# Interface edits in a minibinder against adaptor related protein complex 1 subunit sigma 1

A phenylalanine in a β-strand is the most distinctive residue of the site considered here. Leucines and a methionine lie near it, an arginine and a lysine bring positive charge to the neighbouring strands, and a tyrosine sits in the loop just before its own strand. The site belongs to adaptor related protein complex 1 subunit sigma 1 from Clupeocephala, a small subunit of a clathrin adaptor. The binder is a 90-residue helical minibinder. Both the structures and the changes in binding described here were computed; none was measured.

Target sequence: MRFMLLFSRQGKLRLQKWYTATAERDKKKMVRELMQVVLARKPKMCSFLEWRDLKIVYKRYASLYFCCAVEEQDNELITLEVIHRFV

Starting binder sequence: GSEVREIISLLRDLIPIVRSIRRAARRVERNPSISAAQRAQFRRAARPFLDFIREFLKQIREELEQQEEPDNPEAKELIRRLTELIAALA

In silico complex, binder last:
Amino acid sequence: MRFMLLFSRQGKLRLQKWYTATAERDKKKMVRELMQVVLARKPKMCSFLEWRDLKIVYKRYASLYFCCAVEEQDNELITLEVIHRFV
Amino acid sequence: GSEVREIISLLRDLIPIVRSIRRAARRVERNPSISAAQRAQFRRAARPFLDFIREFLKQIREELEQQEEPDNPEAKELIRRLTELIAALA
Repeated sequence: MRFMLLFSRQGKLRLQKWYTATAERDKKKMVRELMQVVLARKPKMCSFLEWRDLKIVYKRYASLYFCCAVEEQDNELITLEVIHRFV
Repeated sequence: GSEVREIISLLRDLIPIVRSIRRAARRVERNPSISAAQRAQFRRAARPFLDFIREFLKQIREELEQQEEPDNPEAKELIRRLTELIAALA
């Protein structure tokens, strides 16, 4: 796992947790870009997307988005199972 | 005010998340077809999610404590509920 985000439906970052050493400038850029991509997706679209070298699993709630970035070799099925339980 | 209303809205989203993760953990524990290794793998995968939500609940509780009057009964109830959820995720 690379990072997790919680952000509002208006694009306000509420919490971030990083599991890899990442420069603050890069964190800011990646968060901004990923929030833009996730917020632009329609509600019917799959809660999974590929972005850069990462797999992004997210869930939309009434006031929040929960977003998780994992590497290709990670246990993606277990991560998806956890996210599906949020439904 | 509006800060309390925002916190209620956030809790409304977060409570189902916590319940879903705990329900899945109970199902994994109860299923005789799941090996001890698979249970351990599930716990390792779920732990970061639980810790992340717990950290956010603590942040919300701190914001509520700083912004509301100590005697506000609505704020006191929310702080109690947040404290219970935080403990449940430990």

The phenylalanine is target F66, the arginine and lysine are target R14 and K17, and the tyrosine is target Y61. In the starting model, helix 1 of the binder ran beside target residues 61 to 64, while helix 2 covered F66 and the strands around it. Each candidate below was built from the incumbent, the best design up to that point, and replaced it only if its predicted binding was better.

## 1. Candidate D13S/R27A/F49Q

Binder D13, in helix 1, packed against target Y61, A62 and S63; its side chain hydrogen-bonded to S63 and to the backbone of A62, S63 and L64. R27, further along that helix, lay close to target R85, a like charge. F49, in helix 2, packed on target M1, M4, F66, C68, V82 and I83.

The three edits together were expected to reduce affinity sharply, and the incumbent stood. The prediction settled on no reliable bound arrangement, so the new contacts cannot be described and the loss cannot be assigned to any one edit.

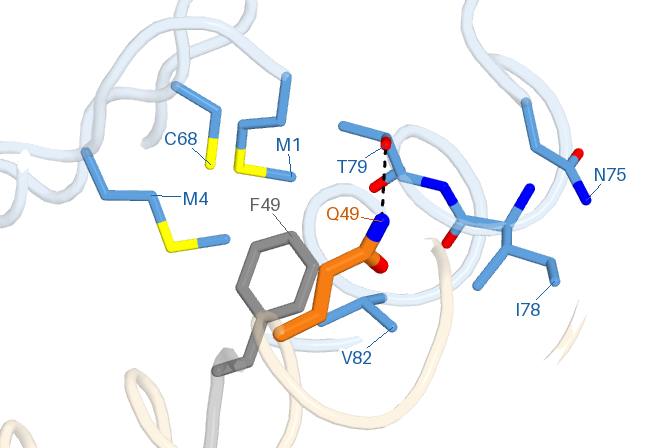
Close-up of F49Q, with the old side chain in gray, the new one in orange and target residues M1, M4, C68, N75, I78, T79 and V82 in blue. These views use one predicted model apiece and draw its polar contacts as dashes; a bond that most other predictions lack is treated as absent in the text.

## 2. Candidate F56W

Binder F56, in helix 2, packed on target L6, R14 and L15, where two leucines flank a charged side chain.

Computed binding went down by a large margin, and F56 was retained. Here too the model gave no dependable placement for the new residue. Tryptophan is bulkier than phenylalanine, so a problem of size is a plausible inference, though no contacts were available to test it.

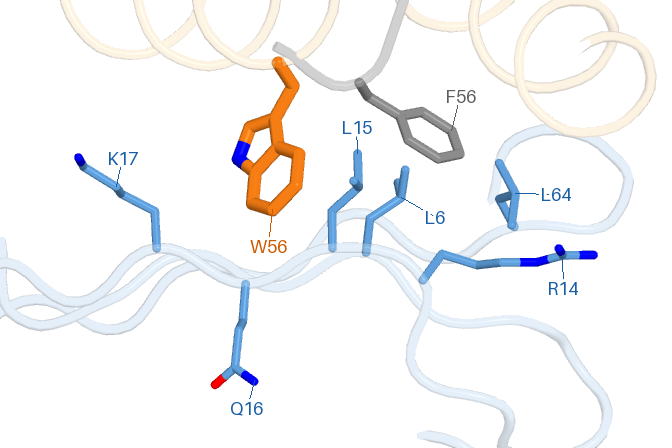
Close-up of F56W beside target residues L6, R14, L15, Q16, K17 and L64.

## 3. Candidate F42L

Binder F42 sat in helix 2 at the edge of the interface, making only marginal contact with target V82.

The edit was expected to reduce affinity, and it was not carried forward. L42 grazed target I78 instead. The clearer differences were in helix 1, where D13 lost its packing on target Y61 and its hydrogen bonds to the backbone of A62 and L64. Those losses may account for the decline, but the contacts do not show how an edit in helix 2 led to them.

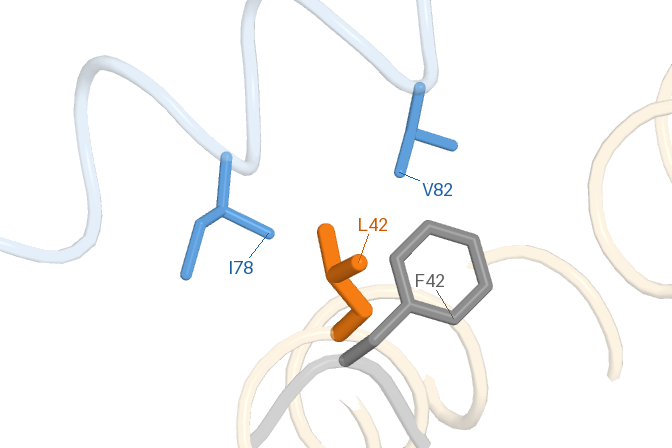
Close-up of F42L beside target residues I78 and V82.

## 4. Candidate F52L

Binder F52, in the middle of helix 2, had the broadest contact of any binder residue: target M4, L5, L6, L15, Q16, K17 and F66.

Replacing it was expected to reduce affinity by a wide margin, so the incumbent was unchanged. L52 still packed on target M4, L15 and F66 but no longer on L5, L6, Q16 or K17. Neighbouring I53 gained packing on F66, and D13 lost its hydrogen bond to the backbone of L64. The likely reason is that leucine is smaller than phenylalanine and covered less of this surface.

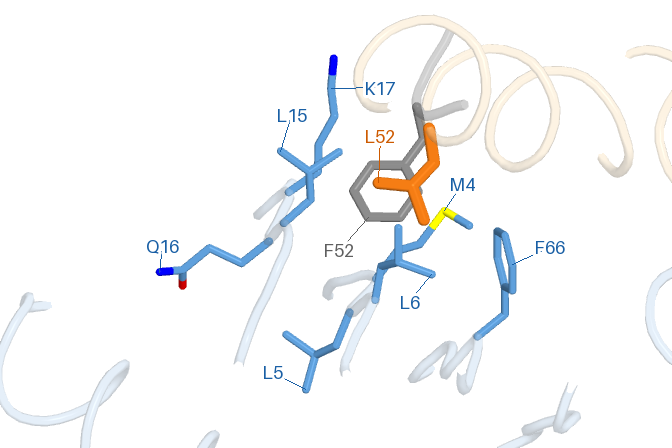
Close-up of F52L beside target residues M4, L5, L6, L15, Q16, K17 and F66.

## 5. Candidate I17V

Binder I17, in helix 1, packed between two aromatic residues of the target, Y61 and F86.

Computed binding went down, and I17 stayed. V17 kept its contact with target Y61 but lost F86. D13 also lost its packing on Y61 and its hydrogen bonds to the backbone of A62 and L64. Valine is one carbon shorter than isoleucine, which probably explains the lost contact with F86.

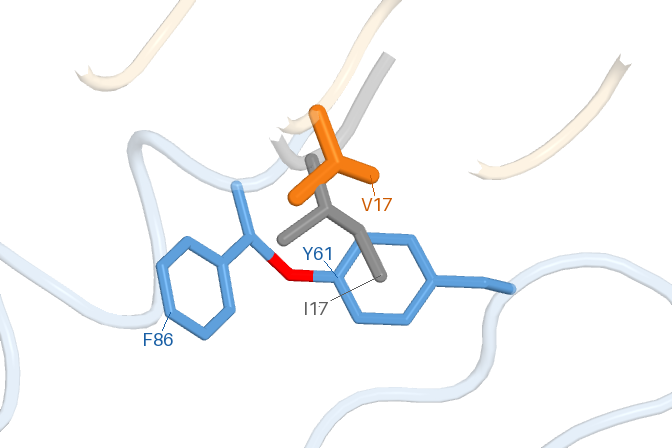
Close-up of I17V beside target residues Y61 and F86.

## 6. Candidate S20H/P48M/F49Q/F56Y

The side chain of binder S20, in helix 1, hydrogen-bonded to the backbone of target R85. In helix 2, P48 made slight contact with target M4 and Y19, F49 packed on M1, M4, F66, C68, V82 and I83, and F56 packed on L6, R14 and L15.

This combination was expected to enhance affinity, and it became the new incumbent. H20 hydrogen-bonded to target Y61 and packed on I83. M48 packed on M1 and Y19, Q49 kept only M4 and F66, and Y56 touched the same three residues as F56 had. Elsewhere, D13 gained packing on L64, P16 on Y61 and I17 on F66, while E63 lost its salt bridge with R14. Histidine and methionine are larger than the residues they replaced and may have added useful surface, but the four edits came together and their shares cannot be separated.

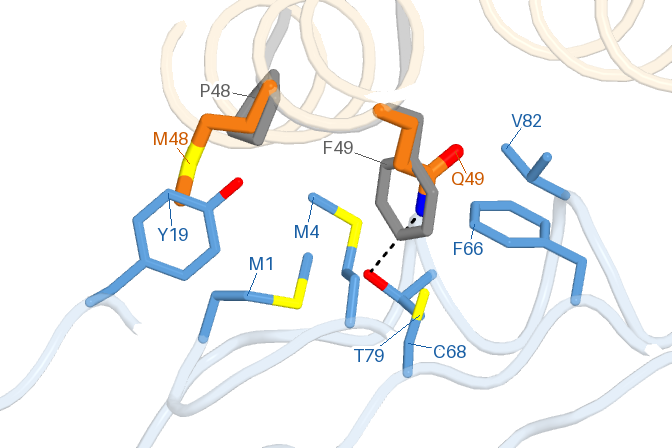
Close-up of F49Q and P48M beside target residues M1, M4, Y19, F66, C68, T79 and V82.

## 7. Candidate V28I

Binder V28, in helix 1, had no lasting contact with the target.

Computed binding was essentially unchanged, and the incumbent was kept. I28 made no lasting contact either, so the added carbon had little on the target to act upon.

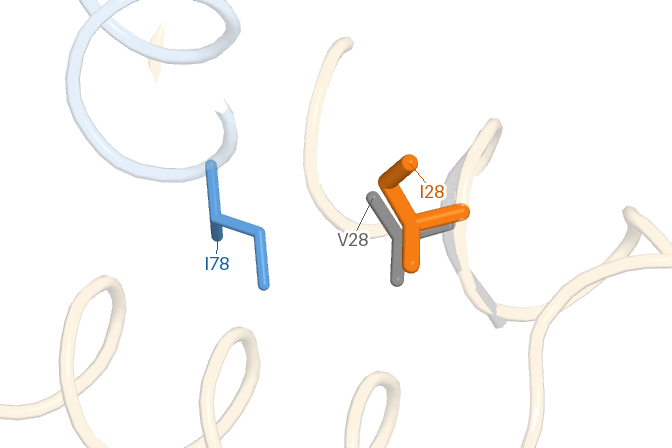
Close-up of V28I beside target residue I78.

## 8. Candidate D13S

In the incumbent, binder D13 packed on target Y61, A62, S63 and L64. Its side chain hydrogen-bonded to S63 and to the backbone of A62, S63 and L64. This candidate changed that residue alone.

The edit was expected to enhance affinity and was carried forward. S13 hydrogen-bonded through its side chain to target S63 and to the backbone of Y61 and S63, and packed on Y61 and L64. I53 gained packing on target L6, while P16 lost Y61. A likely reason is that serine kept much of the hydrogen bonding without placing a full negative charge against mostly uncharged residues.

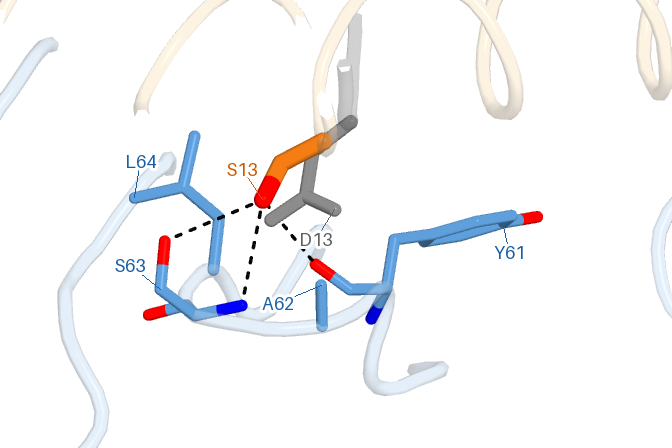
Close-up of D13S beside target residues Y61, A62, S63 and L64.

## 9. Candidate E6R/I21R/A24L/E55H

In helix 1, binder E6 formed a salt bridge with target R14, I21 lightly touched F66 and I83, and A24 packed on I83. In helix 2, E55 packed on target L15 and formed a salt bridge with K17.

The set was expected to reduce affinity severely, and the incumbent remained in place. No trustworthy bound arrangement emerged. E6R set a positive charge where a negative one had paired with target R14, so repulsion may have contributed, but the other three edits could have done so as well.

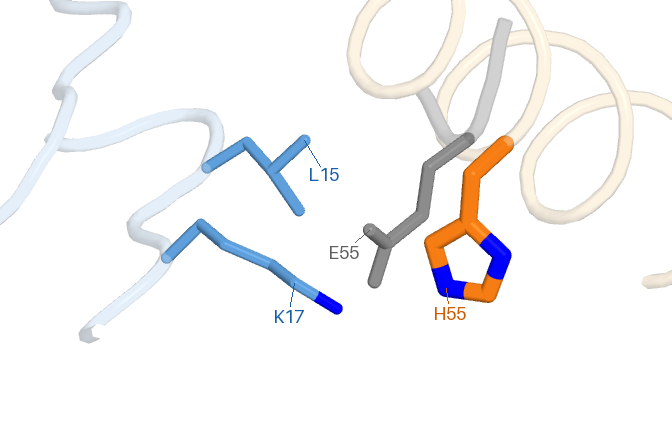
Close-up of E55H, with the variant laid onto the earlier design's pose, beside target residues L15 and K17.

## 10. Candidate L14I/Q41L/M48F/E55D

Binder L14, in helix 1, packed on target L64. In helix 2, Q41 skimmed target N75 and T79, M48 packed on M1 and Y19, and E55 packed on L15 while pairing with K17.

Computed binding went down greatly, and none of the edits was adopted. I14 made only faint contact with target L64, and F48 only faint contact with M4, Y19 and E76. L41 packed on N75. D55 kept the salt bridge with K17 but lost L15, as might be expected of a shorter side chain. S13 also lost its packing on Y61, and I53 its packing on L6. The overall loss cannot be divided among the four edits.

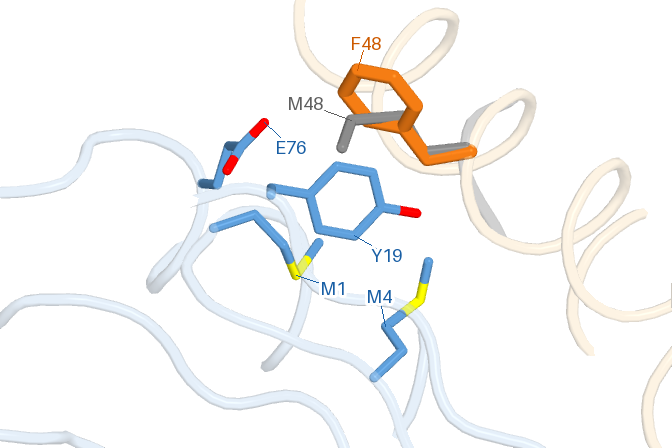
Close-up of M48F beside target residues M1, M4, Y19 and E76.

## 11. Candidate L10D/P16L/R27A

All three residues sat in helix 1. Binder L10 packed on target L64, P16 just reached Y61, and R27 now packed on F86.

Together the edits were expected to enhance affinity, and the candidate became the incumbent. D10 formed a salt bridge with target R14 while still packing on L64, L16 packed on Y61, and A27 kept F86. S9 gained hydrogen bonds to target S63 from both its backbone and its side chain, and S13 added one to the backbone of L64. Opposite charges at D10 and R14 offer a likely partial reason, although no single edit was isolated.

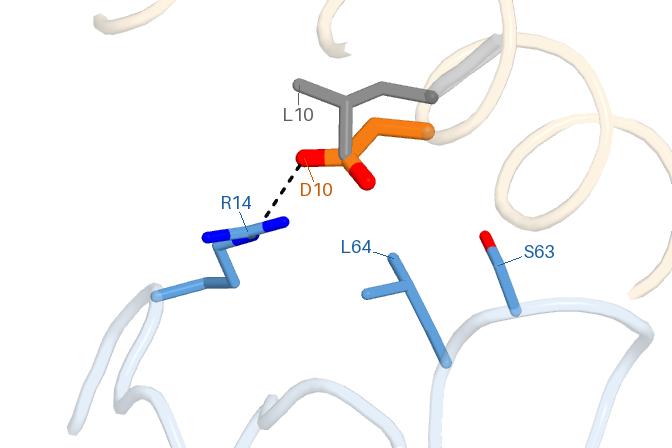
Close-up of L10D beside target residues R14, S63 and L64.

## 12. Candidate G1S/R22Q/A87E

Binder G1, in the leading loop, R22, in helix 1, and A87, in helix 3, all lacked lasting contact with the target.

No real change in affinity was expected, and the incumbent was kept. The three new residues made no lasting contact either, which fits the flat result.

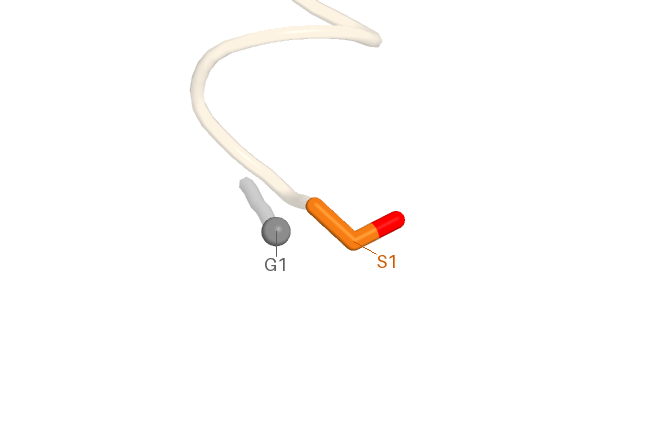
Close-up of G1S, with no target residue near enough to be drawn.

## 13. Candidate I17Y/A24K/F42L/I53L

In helix 1, binder I17 packed on target Y61 and F66, and A24 on I83 and F86. In helix 2, F42 packed on T79, V82 and I83, and I53 on L6.

The combination was expected to reduce affinity and was set aside. Y17 nevertheless packed on target K59, Y61 and F66, and its side chain hydrogen-bonded to the backbone of K59, Y61, L64 and F66. K24 formed a salt bridge with E81 and packed on L80, E81 and H84. L42 shifted to E76, T79 and L80, and L53 added F66 to L6. H20 gained a hydrogen bond to E81, and A27 and V28 gained packing on H84 and I83. Against this, S13 lost its hydrogen bond to the backbone of L64, and H20 its bond to the backbone of I83. The contacts do not explain the decline: the new interactions looked favorable, yet the prediction was worse.

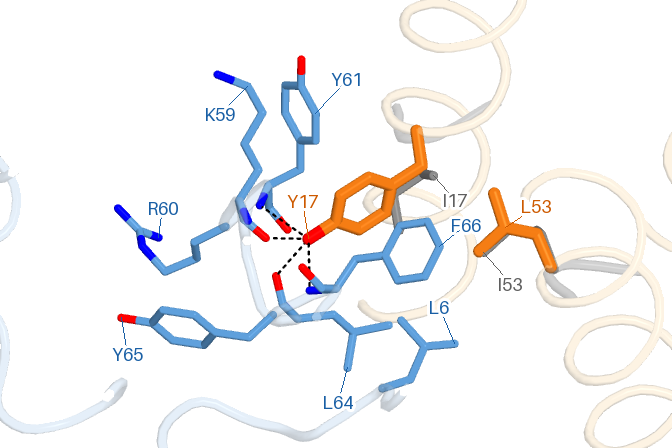
Close-up of I17Y and I53L beside target residues L6, K59, R60, Y61, L64, Y65 and F66.

## 14. Candidate I34W

Binder I34 lay in the loop after helix 1 and had no lasting contact with the target.

Computed binding stayed level, so I34 was retained. W34 did reach target V82, and A45 gained packing on T79. H20, however, lost its packing on K59 and its hydrogen bond to Y61. The gains and losses may have offset one another.

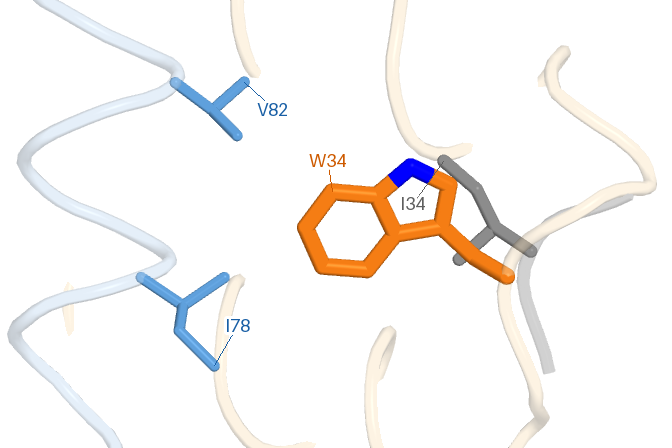
Close-up of I34W beside target residues I78 and V82.

## 15. Candidate S9R/S13N/A45Y/Q59L

In helix 1, binder S9 hydrogen-bonded to target S63 through both backbone and side chain. The side chain of S13 bonded to S63 and to the backbone of Y61, S63 and L64, and S13 packed on Y61 and L64. In helix 2, A45 brushed T79, L80 and I83, and Q59 brushed R14 and L15.

These edits were expected to reduce affinity, and the incumbent held. R9 made no lasting contact. N13 kept its packing but only the hydrogen bond to the backbone of Y61. Y45 packed on M1 and L77 and hydrogen-bonded to D74 and the backbone of M1, while L59 merely grazed R14. R23, F42 and Q49 gained packing on V87, L80 and C68; D10 lost L64, and H20 lost its bond to the backbone of I83. The lost hydrogen bonding around target S63 may have outweighed the gains, though the edits were not separated.

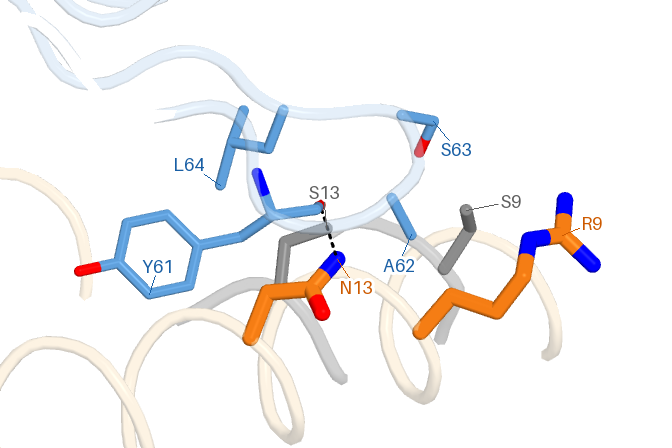
Close-up of S13N and S9R beside target residues Y61, A62, S63 and L64.

## 16. Candidate E55L

Binder E55, in helix 2, packed on target L15 and formed a salt bridge with K17.

Affinity was expected to stay about the same, and E55 was kept. L55 still packed on target L15 but gave up the charge pair with K17, while A45 gained packing on T79. Leucine's nonpolar side chain suits L15, which may have compensated for the missing salt bridge.

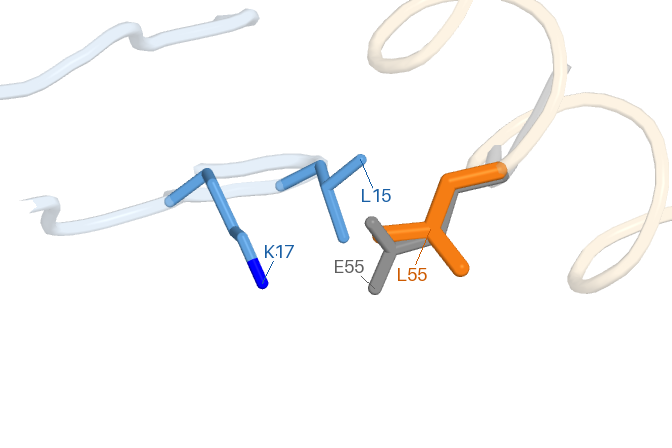
Close-up of E55L beside target residues L15 and K17.

## 17. Candidate E6R/D10N/I17T/Y56F

In helix 1, binder E6 and D10 both formed salt bridges with target R14; E6 also packed on R14 and D10 on L64. I17 packed on Y61 and F66. In helix 2, Y56 packed on L6, R14 and L15.

Computed binding went down steeply, and the incumbent was unaltered. The model again offered no dependable bound arrangement. Two of the edits removed negative charges that had faced R14, a plausible contributor, but the effects of I17T and Y56F cannot be disentangled from theirs.

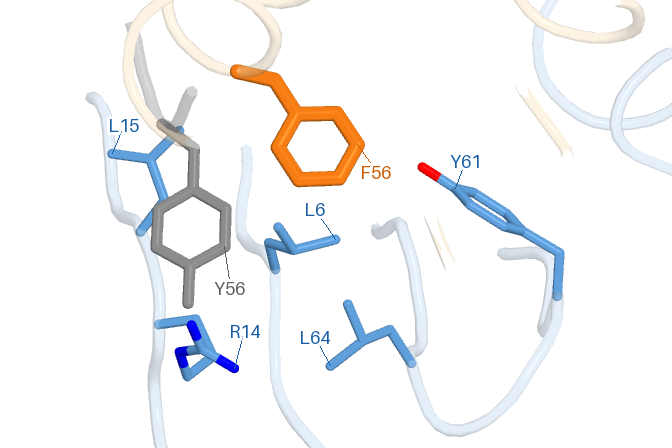
Close-up of Y56F beside target residues L6, R14, L15, Y61 and L64.

## 18. Candidate D10L/S13A/F42Y/F52M

Binder D10 paired with target R14 and packed on L64. S13 packed on Y61 and L64, and its side chain hydrogen-bonded to S63 and the backbone of Y61, S63 and L64. In helix 2, F42 packed on T79, V82 and I83, and F52 on M4, L5, L6, L15, Q16, K17 and F66.

The four edits were expected to reduce affinity heavily and were not adopted. L10 packed on target R14 and L64 without a salt bridge. A13 kept only L64, Y42 touched I78 and V82, and M52 lost L5 and Q16. Q49 gained packing on M4, but S9 lost its backbone hydrogen bond to S63, I53 lost L6 and E55 lost L15. Alanine's side chain cannot hydrogen-bond, so S13A probably contributed to a loss shared among all four.

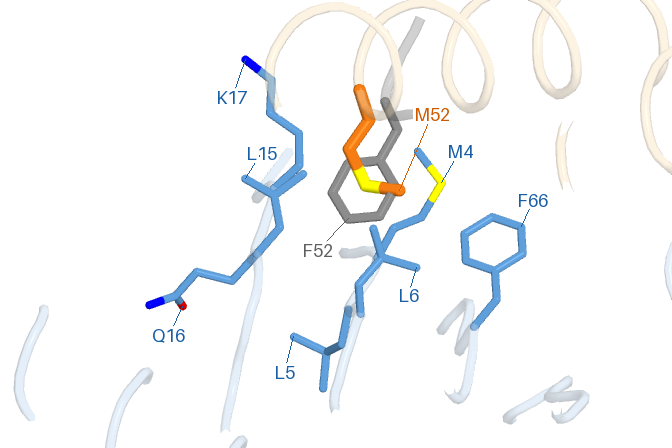
Close-up of F52M beside target residues M4, L5, L6, L15, Q16, K17 and F66.

## 19. Candidate E6Y/S13E/F42L

Binder E6 packed on target R14 and formed a salt bridge with it. S13 packed on Y61 and L64 and hydrogen-bonded through its side chain to S63 and the backbone of Y61, S63 and L64. F42 packed on T79, V82 and I83.

This candidate was expected to reduce affinity, and the incumbent was retained. Y6 still packed on target R14 but had no charge to pair with it. E13 packed on A62, S63 and L64 and hydrogen-bonded to S63 and the backbone of A62, S63 and L64. L42 lost V82. In helix 1, S9 lost its backbone hydrogen bond to S63, L14 its packing on L64, and L16 its packing on Y61. Glutamate is larger than serine and charged, which may have disturbed this close contact.

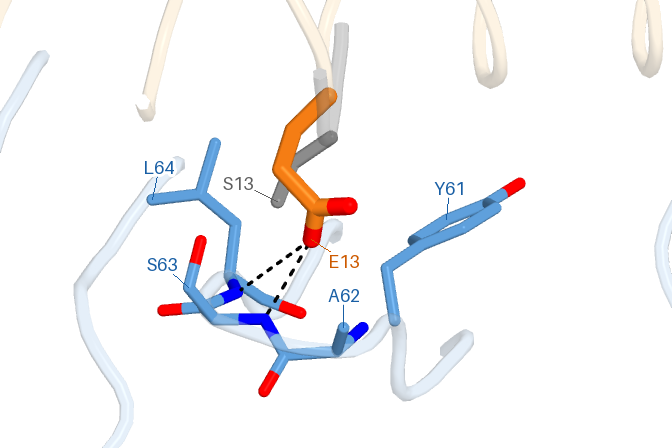
Close-up of S13E beside target residues Y61, A62, S63 and L64.

## The best design

The overall best was candidate 11, which carried L10D, D13S, P16L, S20H, R27A, P48M, F49Q and F56Y relative to the start. It was expected to bind far better than the starting design, and its interface was predicted with confidence.

Final binder sequence: GSEVREIISDLRSLILIVRHIRRAARAVERNPSISAAQRAQFRRAARMQLDFIREYLKQIREELEQQEEPDNPEAKELIRRLTELIAALA

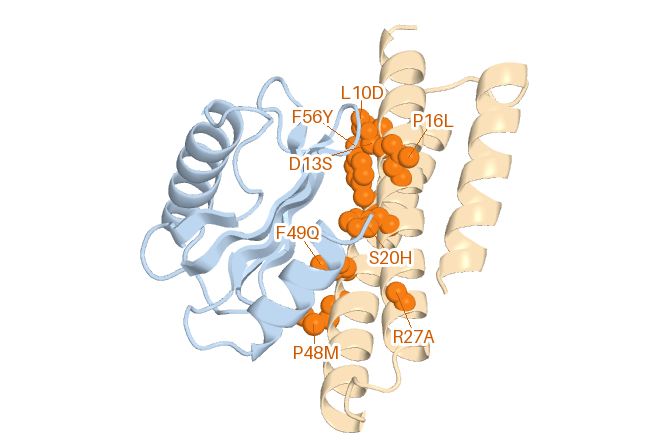
The whole final complex, with the target in pale blue, the binder in pale orange and the side chains that differ from the start as orange spheres.

## What this target wants from a binder

The predictions favored a large aromatic residue at binder position 52, over target F66 and the strand residues beside it. Leucine alone was costly there, and methionine appeared in a combination that also fell far. Position 56, against target L6, R14 and L15, accepted tyrosine within a successful set, whereas tryptophan alone was strongly unfavorable. At position 42 phenylalanine was preferred: leucine was worse alone and in both combinations that included it.

Along target residues 61 to 64, a small, uncharged, hydrogen-bonding residue was favored at position 13. Serine improved on aspartate when tested alone, while asparagine, alanine and glutamate appeared only in sets that did worse. Position 17 favored isoleucine; valine alone was worse, and threonine and tyrosine came in unfavorable combinations.

Target R14 appeared to call for negative charge at positions 6 and 10. Every set that removed it from either position lost predicted affinity, though other edits were always present. The salt bridge from position 55 to target K17 seemed less important, since leucine there performed about equally well.

H20, M48, Q49, L16 and A27 belong to the best design, but their individual worth remains untested. F49Q, D13S and R27A also failed badly together in the original background, so an edit's value depended on its surroundings. Edits at positions 1, 22, 28, 34 and 87, which lacked lasting contact, changed little. The predictions therefore advise against shrinking the central aromatic, reversing charge opposite R14, or crowding the serine at position 13, and against treating extra contacts as proof of tighter binding.